ThiS is a small bacterial sulfur carrier protein that serves in thiamine biosynthesis. The site in question is a set of strands and adjoining loops, where valines and isoleucines lie among charged side chains.

Target sequence: MSAFFERMRVRYGQQEYEFSERMRVRALLEKLNVLPETVVVVRNEEIVTEDDWLDVEDEVELIRVVSGGFVGV

Starting nanobody: QVQLQESGGGLVQAGGSLRLSCAGSGRTDGIFLSAWFRQAPGKEREFVSSIKVSTGRTVYRDSVKGRFTIARDNAANAVYLQMNSLKPEDTAVYYCAALDRPAGEAYWGQGTQVTVSS

Folding the sequences together gives this model.
């Protein structure tokens, strides 16, 4: 009860999201309709994988994949 | 933009060693994380290791801890992966990655093949 204002903050490009519950990385990507291969997920400055947990108070970035610096899609 | 070029892959017997190199060029001053990923045929890309540019803090997937070592030479904009005690399950194309801030973009090299025979 005492921590219900704690939020996971997620940044993806110019979009920002907040969540009040822990979830796996794969669940976050599903909620945001993001294909796992299109991003690298960074939690508190560390790369994490689809099976890792994201907790409230985590700072999460979804870093968009740009192939070799030549992909202009 | 950032260009990455991997090298050092090849064919090696189980128990052997390889050292992968990743040369970075272009606008590298925004890179905050360097990493290695790998992908075997018919499988999803998987994380191998990362190093934080500012602190040198390293992270490894569990299956490679104690066998692989990531290092970064900041002056050369180069990243290395020393792979020891190689196993057939380590066979994959290895990709280096650079994560840029503030652009929020990840750059990849073209990959280098590592094949470990029993």
């Amino acid at each position: 009860m005492s921590a219900f204002f704690e939020r996971m903050r997620v940044r993806y490009g110019q979009q920002e999201y907040e969540f009040s519950e822990r979830m796996r990385v794969r669940a976050l990507l599903e909620k945001l309709n993001v294909l796992p291969e299109t991003v690298v997920v960074v939690r508190n400055e560390e790369i994490v994988t689809e099976d890792d947990w994201l907790d409230v108070e985590d700072e999460v970035e979804l870093i968009r994949v740009v192939s070799g610096g030549f992909v202009g899609v | 933009q950032v260009q990455l070029q991997e090298s050092g892959g090849g064919l090696v017997q189980a128990g052997g060693s390889l050292r992968l190199s990743c040369a970075g060029s272009g606008r590298t001053d925004g890179i905050f994380l360097s990493a290695w990923f790998r992908q075997a045929p018919g499988k999803e890309r998987e994380f191998v290791s990362s190093i934080k540019v500012s602190t040198g803090r390293t992270v490894y997937r569990d299956s490679v801890k104690g066998r692989f070592t990531i290092a970064r030479d900041n002056a050369a904009n180069a990243v290395y992966l020393q792979m020891n005690s190689l196993k057939p399950e380590d066979t994959a194309v290895y990709y280096c990655a650079a994560l840029d801030r503030p652009a929020g973009e990840a750059y990849w090299g073209q990959g280098t093949q590592v094949t470990v025979s029993s």

All structures and binding outcomes here are computed, and none has been checked by experiment. Numbering runs sequentially along each chain and follows no antibody scheme. Each trial starts from the best design so far, the parent sequence, which changes only when a swap is said to carry forward.

## Trial 1: L99F

Binder Leu99, in CDR3, rests against target Val40, Ile47 and Ile63. Predicted affinity after L99F is reduced. The ring reaches the same residues, but binder Leu33 loses target Val42, suggesting that the extra bulk disturbs nearby packing.

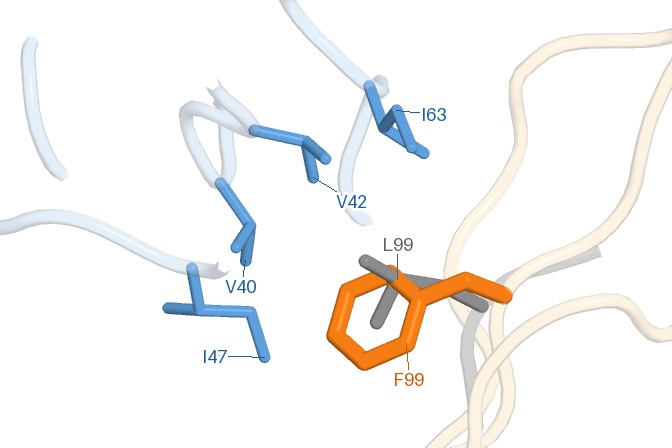
L99F beside target Val40, Val42, Ile47 and Ile63, with the old side chain gray, the new one orange and target residues blue. Here and below, any dashes link polar atoms that lie close in one sampled model; the text counts only contacts that most of the models share.

## Trial 2: L99A

Now take L99A, which trims that same leucine to a methyl group. It badly hurts predicted binding. The binder has no reliable placement, probably because alanine cannot fill the hydrophobic patch.

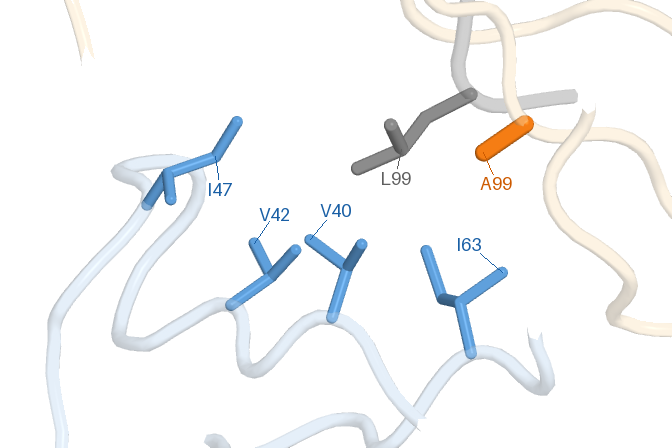
L99A with target Val40, Val42, Ile47 and Ile63.

## Trial 3: F32I and R57D

Binder Phe32, in CDR1, grazes target Val42, Glu45 and Glu61, while CDR2's Arg57 forms a salt bridge with target Glu46. Together, F32I and R57D strongly disfavor modelled binding. No convincing complex emerges. Aspartate may repel Glu46, though the swaps' effects cannot be separated.

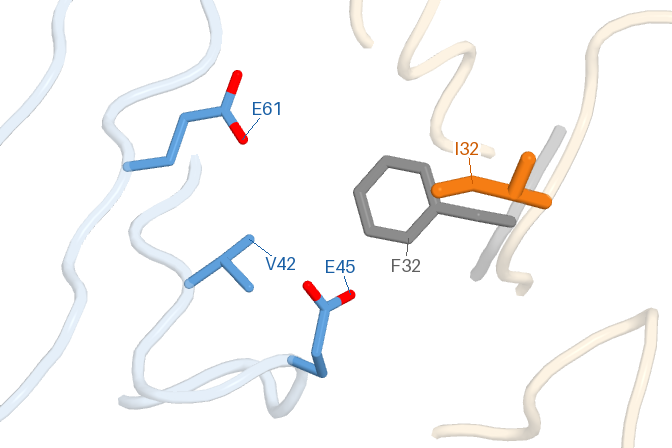
F32I with target Val42, Glu45 and Glu61.

## Trial 4: R101N

Binder Arg101, in CDR3, makes salt bridges to target Glu45 and Glu61. Computed affinity drops after R101N. Asparagine only brushes Glu61, and binder Leu33 leaves target Val42. This acidic pair seems to suit a long, positive side chain.

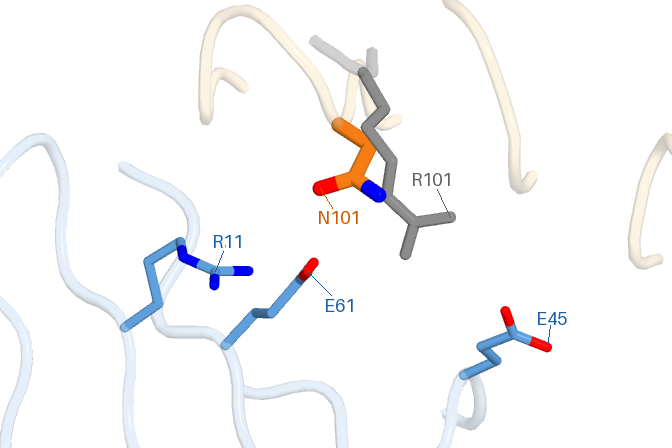
R101N with target Arg11, Glu45 and Glu61.

## Trial 5: F32Y

Consider F32Y, which adds a hydroxyl to the binder ring near target Val42, Glu45 and Glu61. It hurts predicted binding. Tyrosine hydrogen-bonds to Glu61 and binder Trp108 gains target Val40, but binder Leu33 and Lys52 lose their packing against Val42 and Glu45, respectively. Accommodating the hydroxyl may cost more than its bond returns.

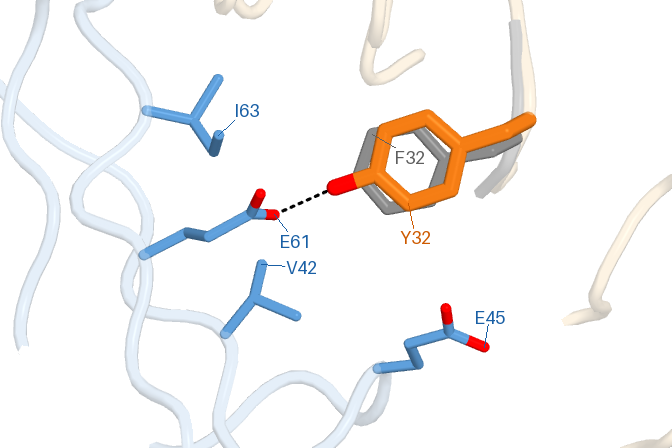
F32Y with target Val42, Glu45, Glu61 and Ile63.

## Trial 6: S50T and L99N

Binder Ser50, in CDR2, just reaches target Ile47, part of the patch under binder Leu99. The pairing of S50T and L99N heavily disfavors computed binding. The binder settles into no dependable position. A polar amide on that greasy patch is the likelier culprit, but neither swap is tested alone.

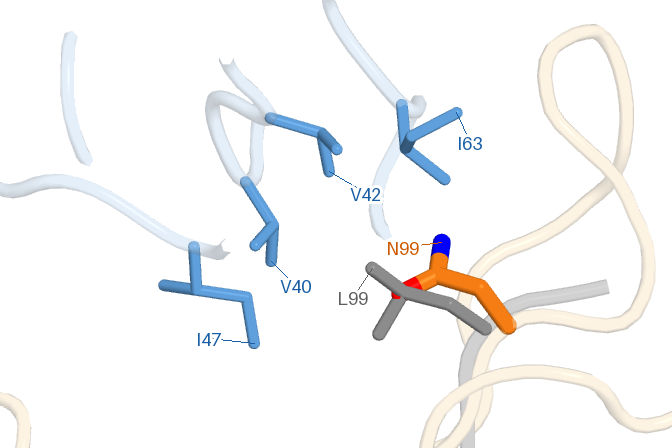
L99N laid onto the parent's pose, with target Val40, Val42, Ile47 and Ile63.

## Trial 7: A106Y and Y107G

In CDR3, Ala106 makes backbone hydrogen bonds with target Arg64 and Val66, and Tyr107 leans on Val66. Expected affinity falls sharply after A106Y and Y107G. The new tyrosine meets target Ile63 and the glycine holds nothing steadily. The binder shifts, losing contacts that include its Gly104 backbone bond to Arg64. Either crowding or added flexibility could be responsible.

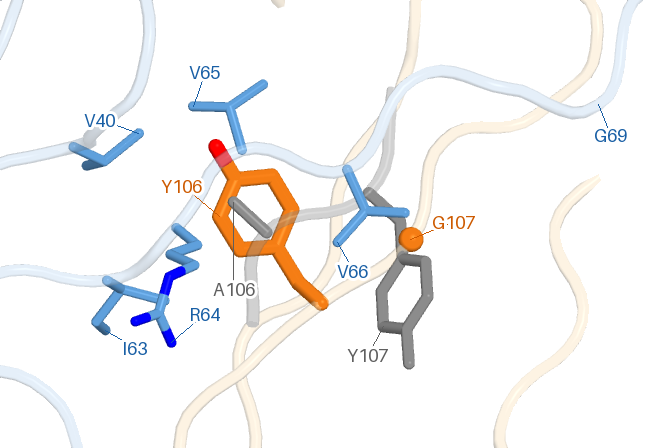
A106Y and Y107G with target Val40, Ile63, Arg64, Val65 and Val66.

## Trial 8: R101Y and E105R

Let's look at R101Y and E105R. Binder Arg101 pairs with target Glu45 and Glu61, while binder Glu105 pairs with target Arg64 and touches Val66. The swaps hurt modelled binding. Tyrosine hydrogen-bonds to Glu61 and the new arginine keeps Val66, but the salt bridges at both positions vanish, which plausibly explains the decline.

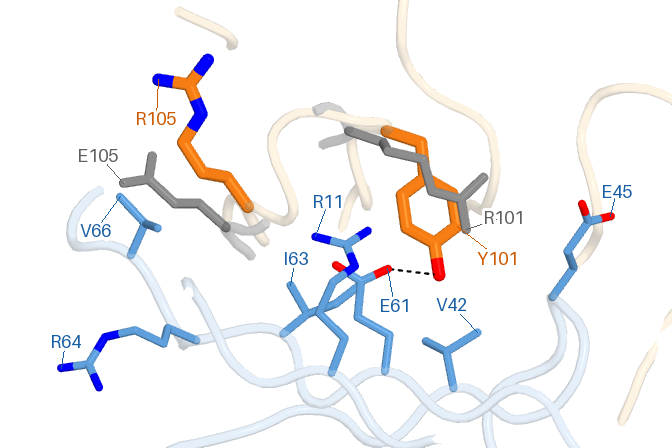
R101Y and E105R with target Glu45, Glu61, Arg64 and Val66.

## Trial 9: L99I

Binder Leu99 covers target Val40, Ile47 and Ile63. Moving its branch point with L99I disfavors predicted binding. Isoleucine keeps those partners and binder Arg45 gains target Glu37, yet target Arg64 loses its backbone bond to binder Gly104 and its salt bridge to binder Glu105. Shape apparently matters here as well as hydrophobicity.

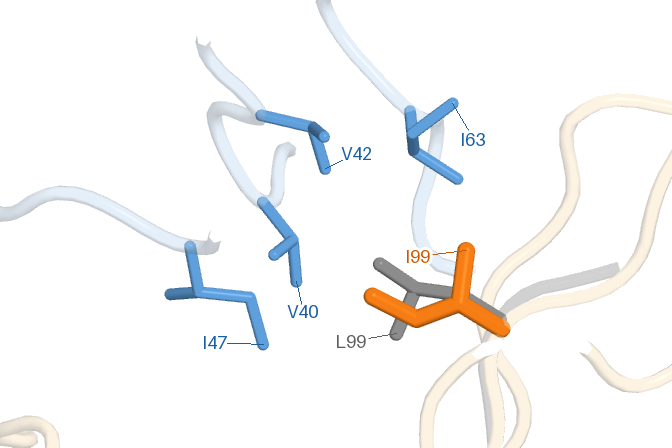
L99I with target Val40, Val42, Ile47 and Ile63.

## Trial 10: R57Y

Binder Arg57 lies against target Glu46 in a salt bridge. Predicted affinity after R57Y is essentially unchanged. Tyrosine hydrogen-bonds to Glu46 instead, so a neutral donor may suffice. The parent sequence keeps arginine.

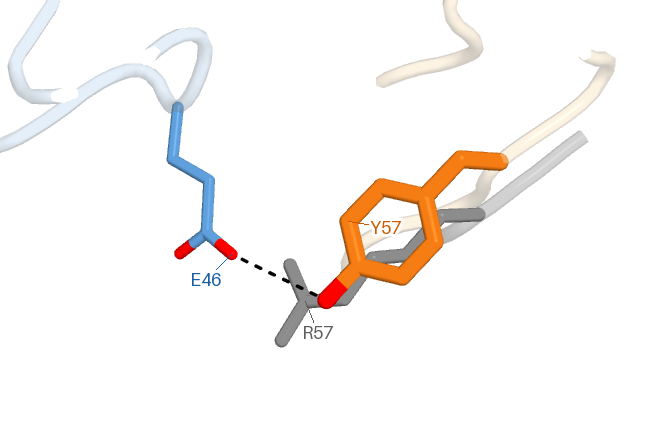
R57Y with target Glu46.

## Trial 11: S34D

Next comes S34D, at a CDR1 serine with no lasting target contact. It helps predicted binding and carries forward. Aspartate has no steady partner on the target either, although binder Arg101 now also packs against target Glu61. The effect may be indirect; the contacts do not settle why.

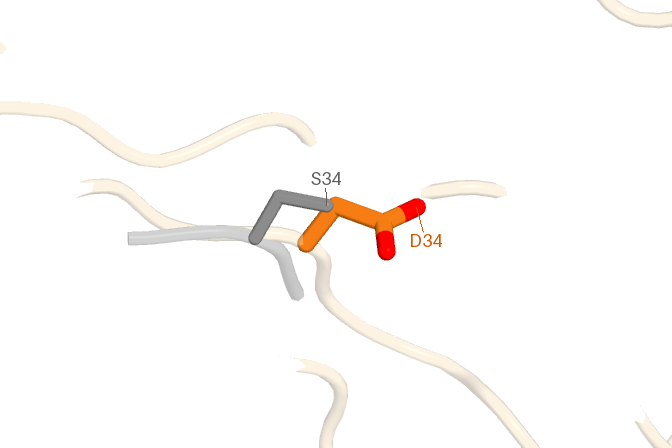
S34D, with no target residue near enough to draw.

## Trial 12: P102E and A103E

In CDR3, Pro102 has no stable target contact, and Ala103 makes a backbone hydrogen bond to target Arg64. Jointly, P102E and A103E favor modelled binding, and both carry forward. Binder Glu102 grazes target Arg11, and binder Glu103 retains the backbone bond. Negative charge near these arginines may help, but neither swap can be credited alone.

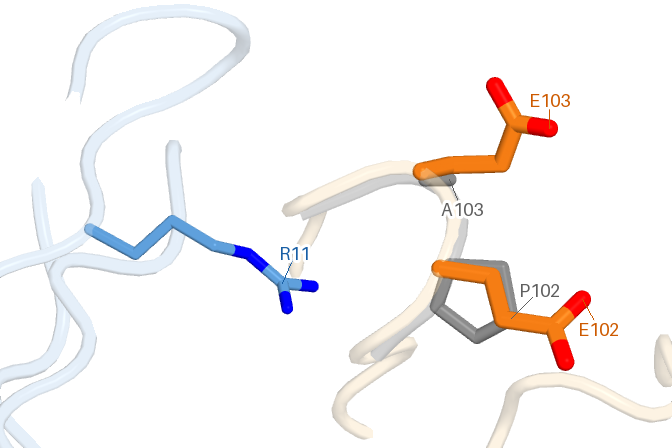
P102E and A103E with target Arg11.

## Trial 13: Y107L

Binder Tyr107 still sits on target Val66. Computed affinity after Y107L is lower. Leucine scarcely reaches Val66, although binder Phe32 gains target Ile63. The broad ring probably covers the valine better.

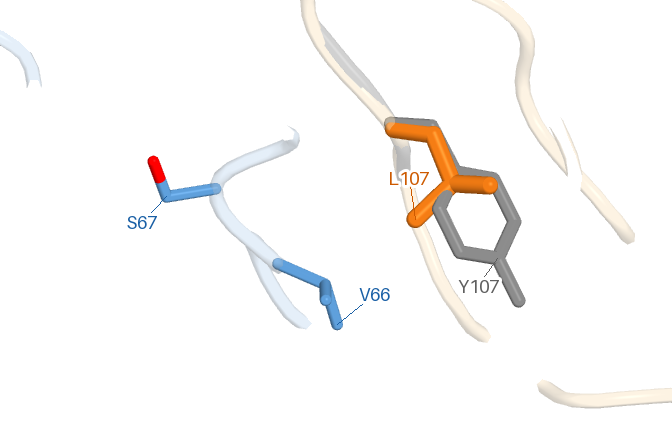
Y107L with target Val66 and Ser67.

## Trial 14: F32N and Y107R

Turn to F32N and Y107R, which replace binder rings now resting on target Val42 and Val66. They greatly hurt expected binding. Asparagine makes no steady contact, and arginine only skims target Val66 and Ser67. Binder Trp108 gains a backbone bond to Ser67, but binder Arg101 loses one to target Arg11, along with its packing on Glu61. Lost aromatic packing is the likely cause.

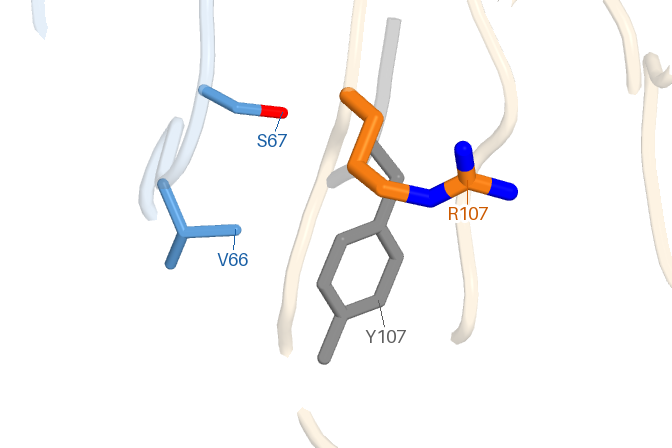
Y107R with target Val66 and Ser67.

## Trial 15: E103Q

Binder Glu103 has a backbone hydrogen bond to target Arg64. E103Q has a roughly neutral influence on predicted binding, and glutamate stays. Glutamine holds no steady contact, suggesting that neither this bond nor this charge is essential.

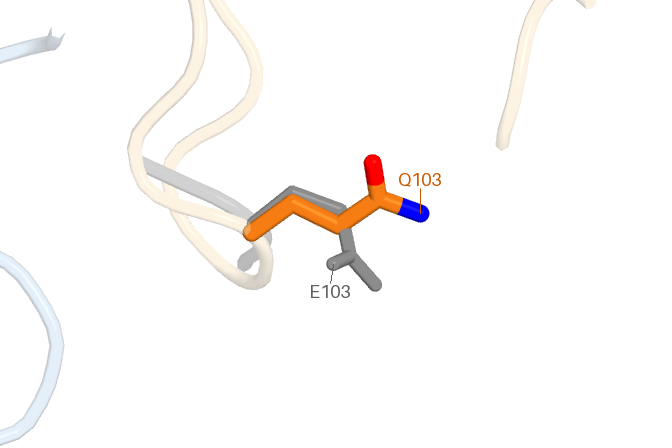
E103Q, with no target residue near enough to draw.

## Trial 16: K52A

Binder Lys52, in CDR2, lies against target Glu45 and forms a salt bridge with it. Modelled affinity after K52A is improved, and the swap carries forward. Alanine hardly touches Glu45, but binder Phe32 now packs against target Glu45, Glu61 and Ile63. Removing the lysine may let that ring settle closer, outweighing the lost bridge.

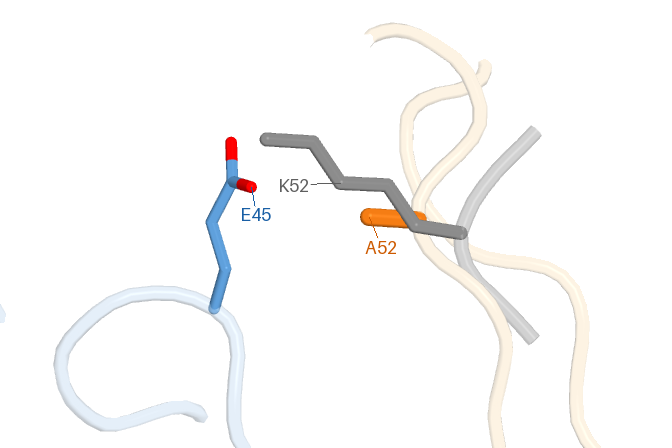
K52A with target Glu45.

## Trial 17: D29P

Let's talk about D29P, at a CDR1 aspartate without a steady target partner. It leaves predicted binding about the same and is not kept. Proline makes no lasting contact either, as expected for a position outside the interface.

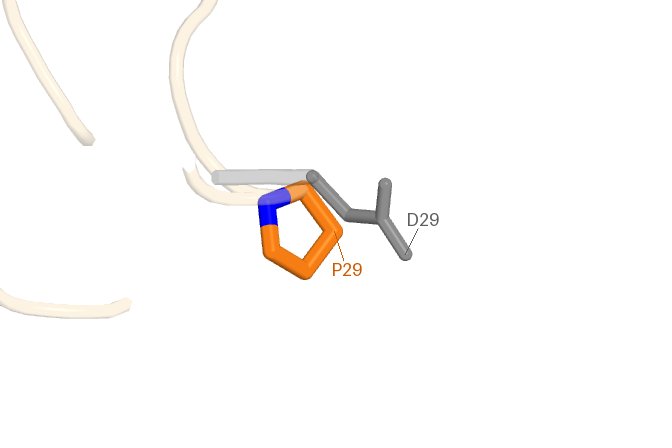
D29P, with no target residue near enough to draw.

## What ThiS wants from a binder

The best design carries S34D, K52A, P102E and A103E. Its interface is confidently modelled, and its predicted binding is far better than the starting nanobody's.

Final sequence: QVQLQESGGGLVQAGGSLRLSCAGSGRTDGIFLDAWFRQAPGKEREFVSSIAVSTGRTVYRDSVKGRFTIARDNAANAVYLQMNSLKPEDTAVYYCAALDREEGEAYWGQGTQVTVSS

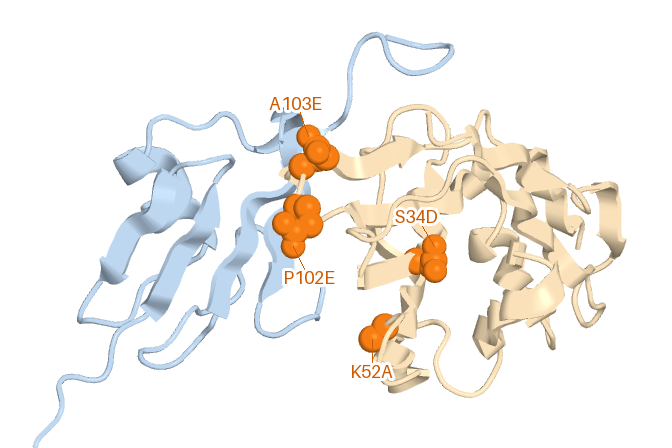
The final complex, with the target pale blue, the binder pale orange and the changed side chains as orange spheres.

The predictions favor a closely fitted hydrophobic center. Binder Leu99 covers target Val40, Ile47 and Ile63, supported by binder Leu33 and framework residues Phe37, Phe47 and Trp108. Leucine fares better there than a larger, smaller or differently branched side chain. Aromatic rings are favored on either side, with binder Phe32 over target Val42 and Ile63, and binder Tyr107 on target Val66.

Around that center, the models favor binder Arg101 against target Glu45 and Glu61, and arginine or tyrosine at binder position 57 facing target Glu46. The best design also keeps its Glu105 salt bridge to target Arg64, and the backbone bonds that tie CDR3 to target Arg64 and Val66. In the binder, alanine at 52, aspartate at 34 and the glutamate pair at 102 and 103 are preferred, though the charge at 103 looks dispensable.

The predictions argue against reshaping Leu99, giving up the flanking rings or facing the target's charges with like ones. They also caution against prizing polar bonds over fit, since binder Tyr32 adds a hydrogen bond and fares worse, while binder Ala52 gives up a salt bridge and fares better.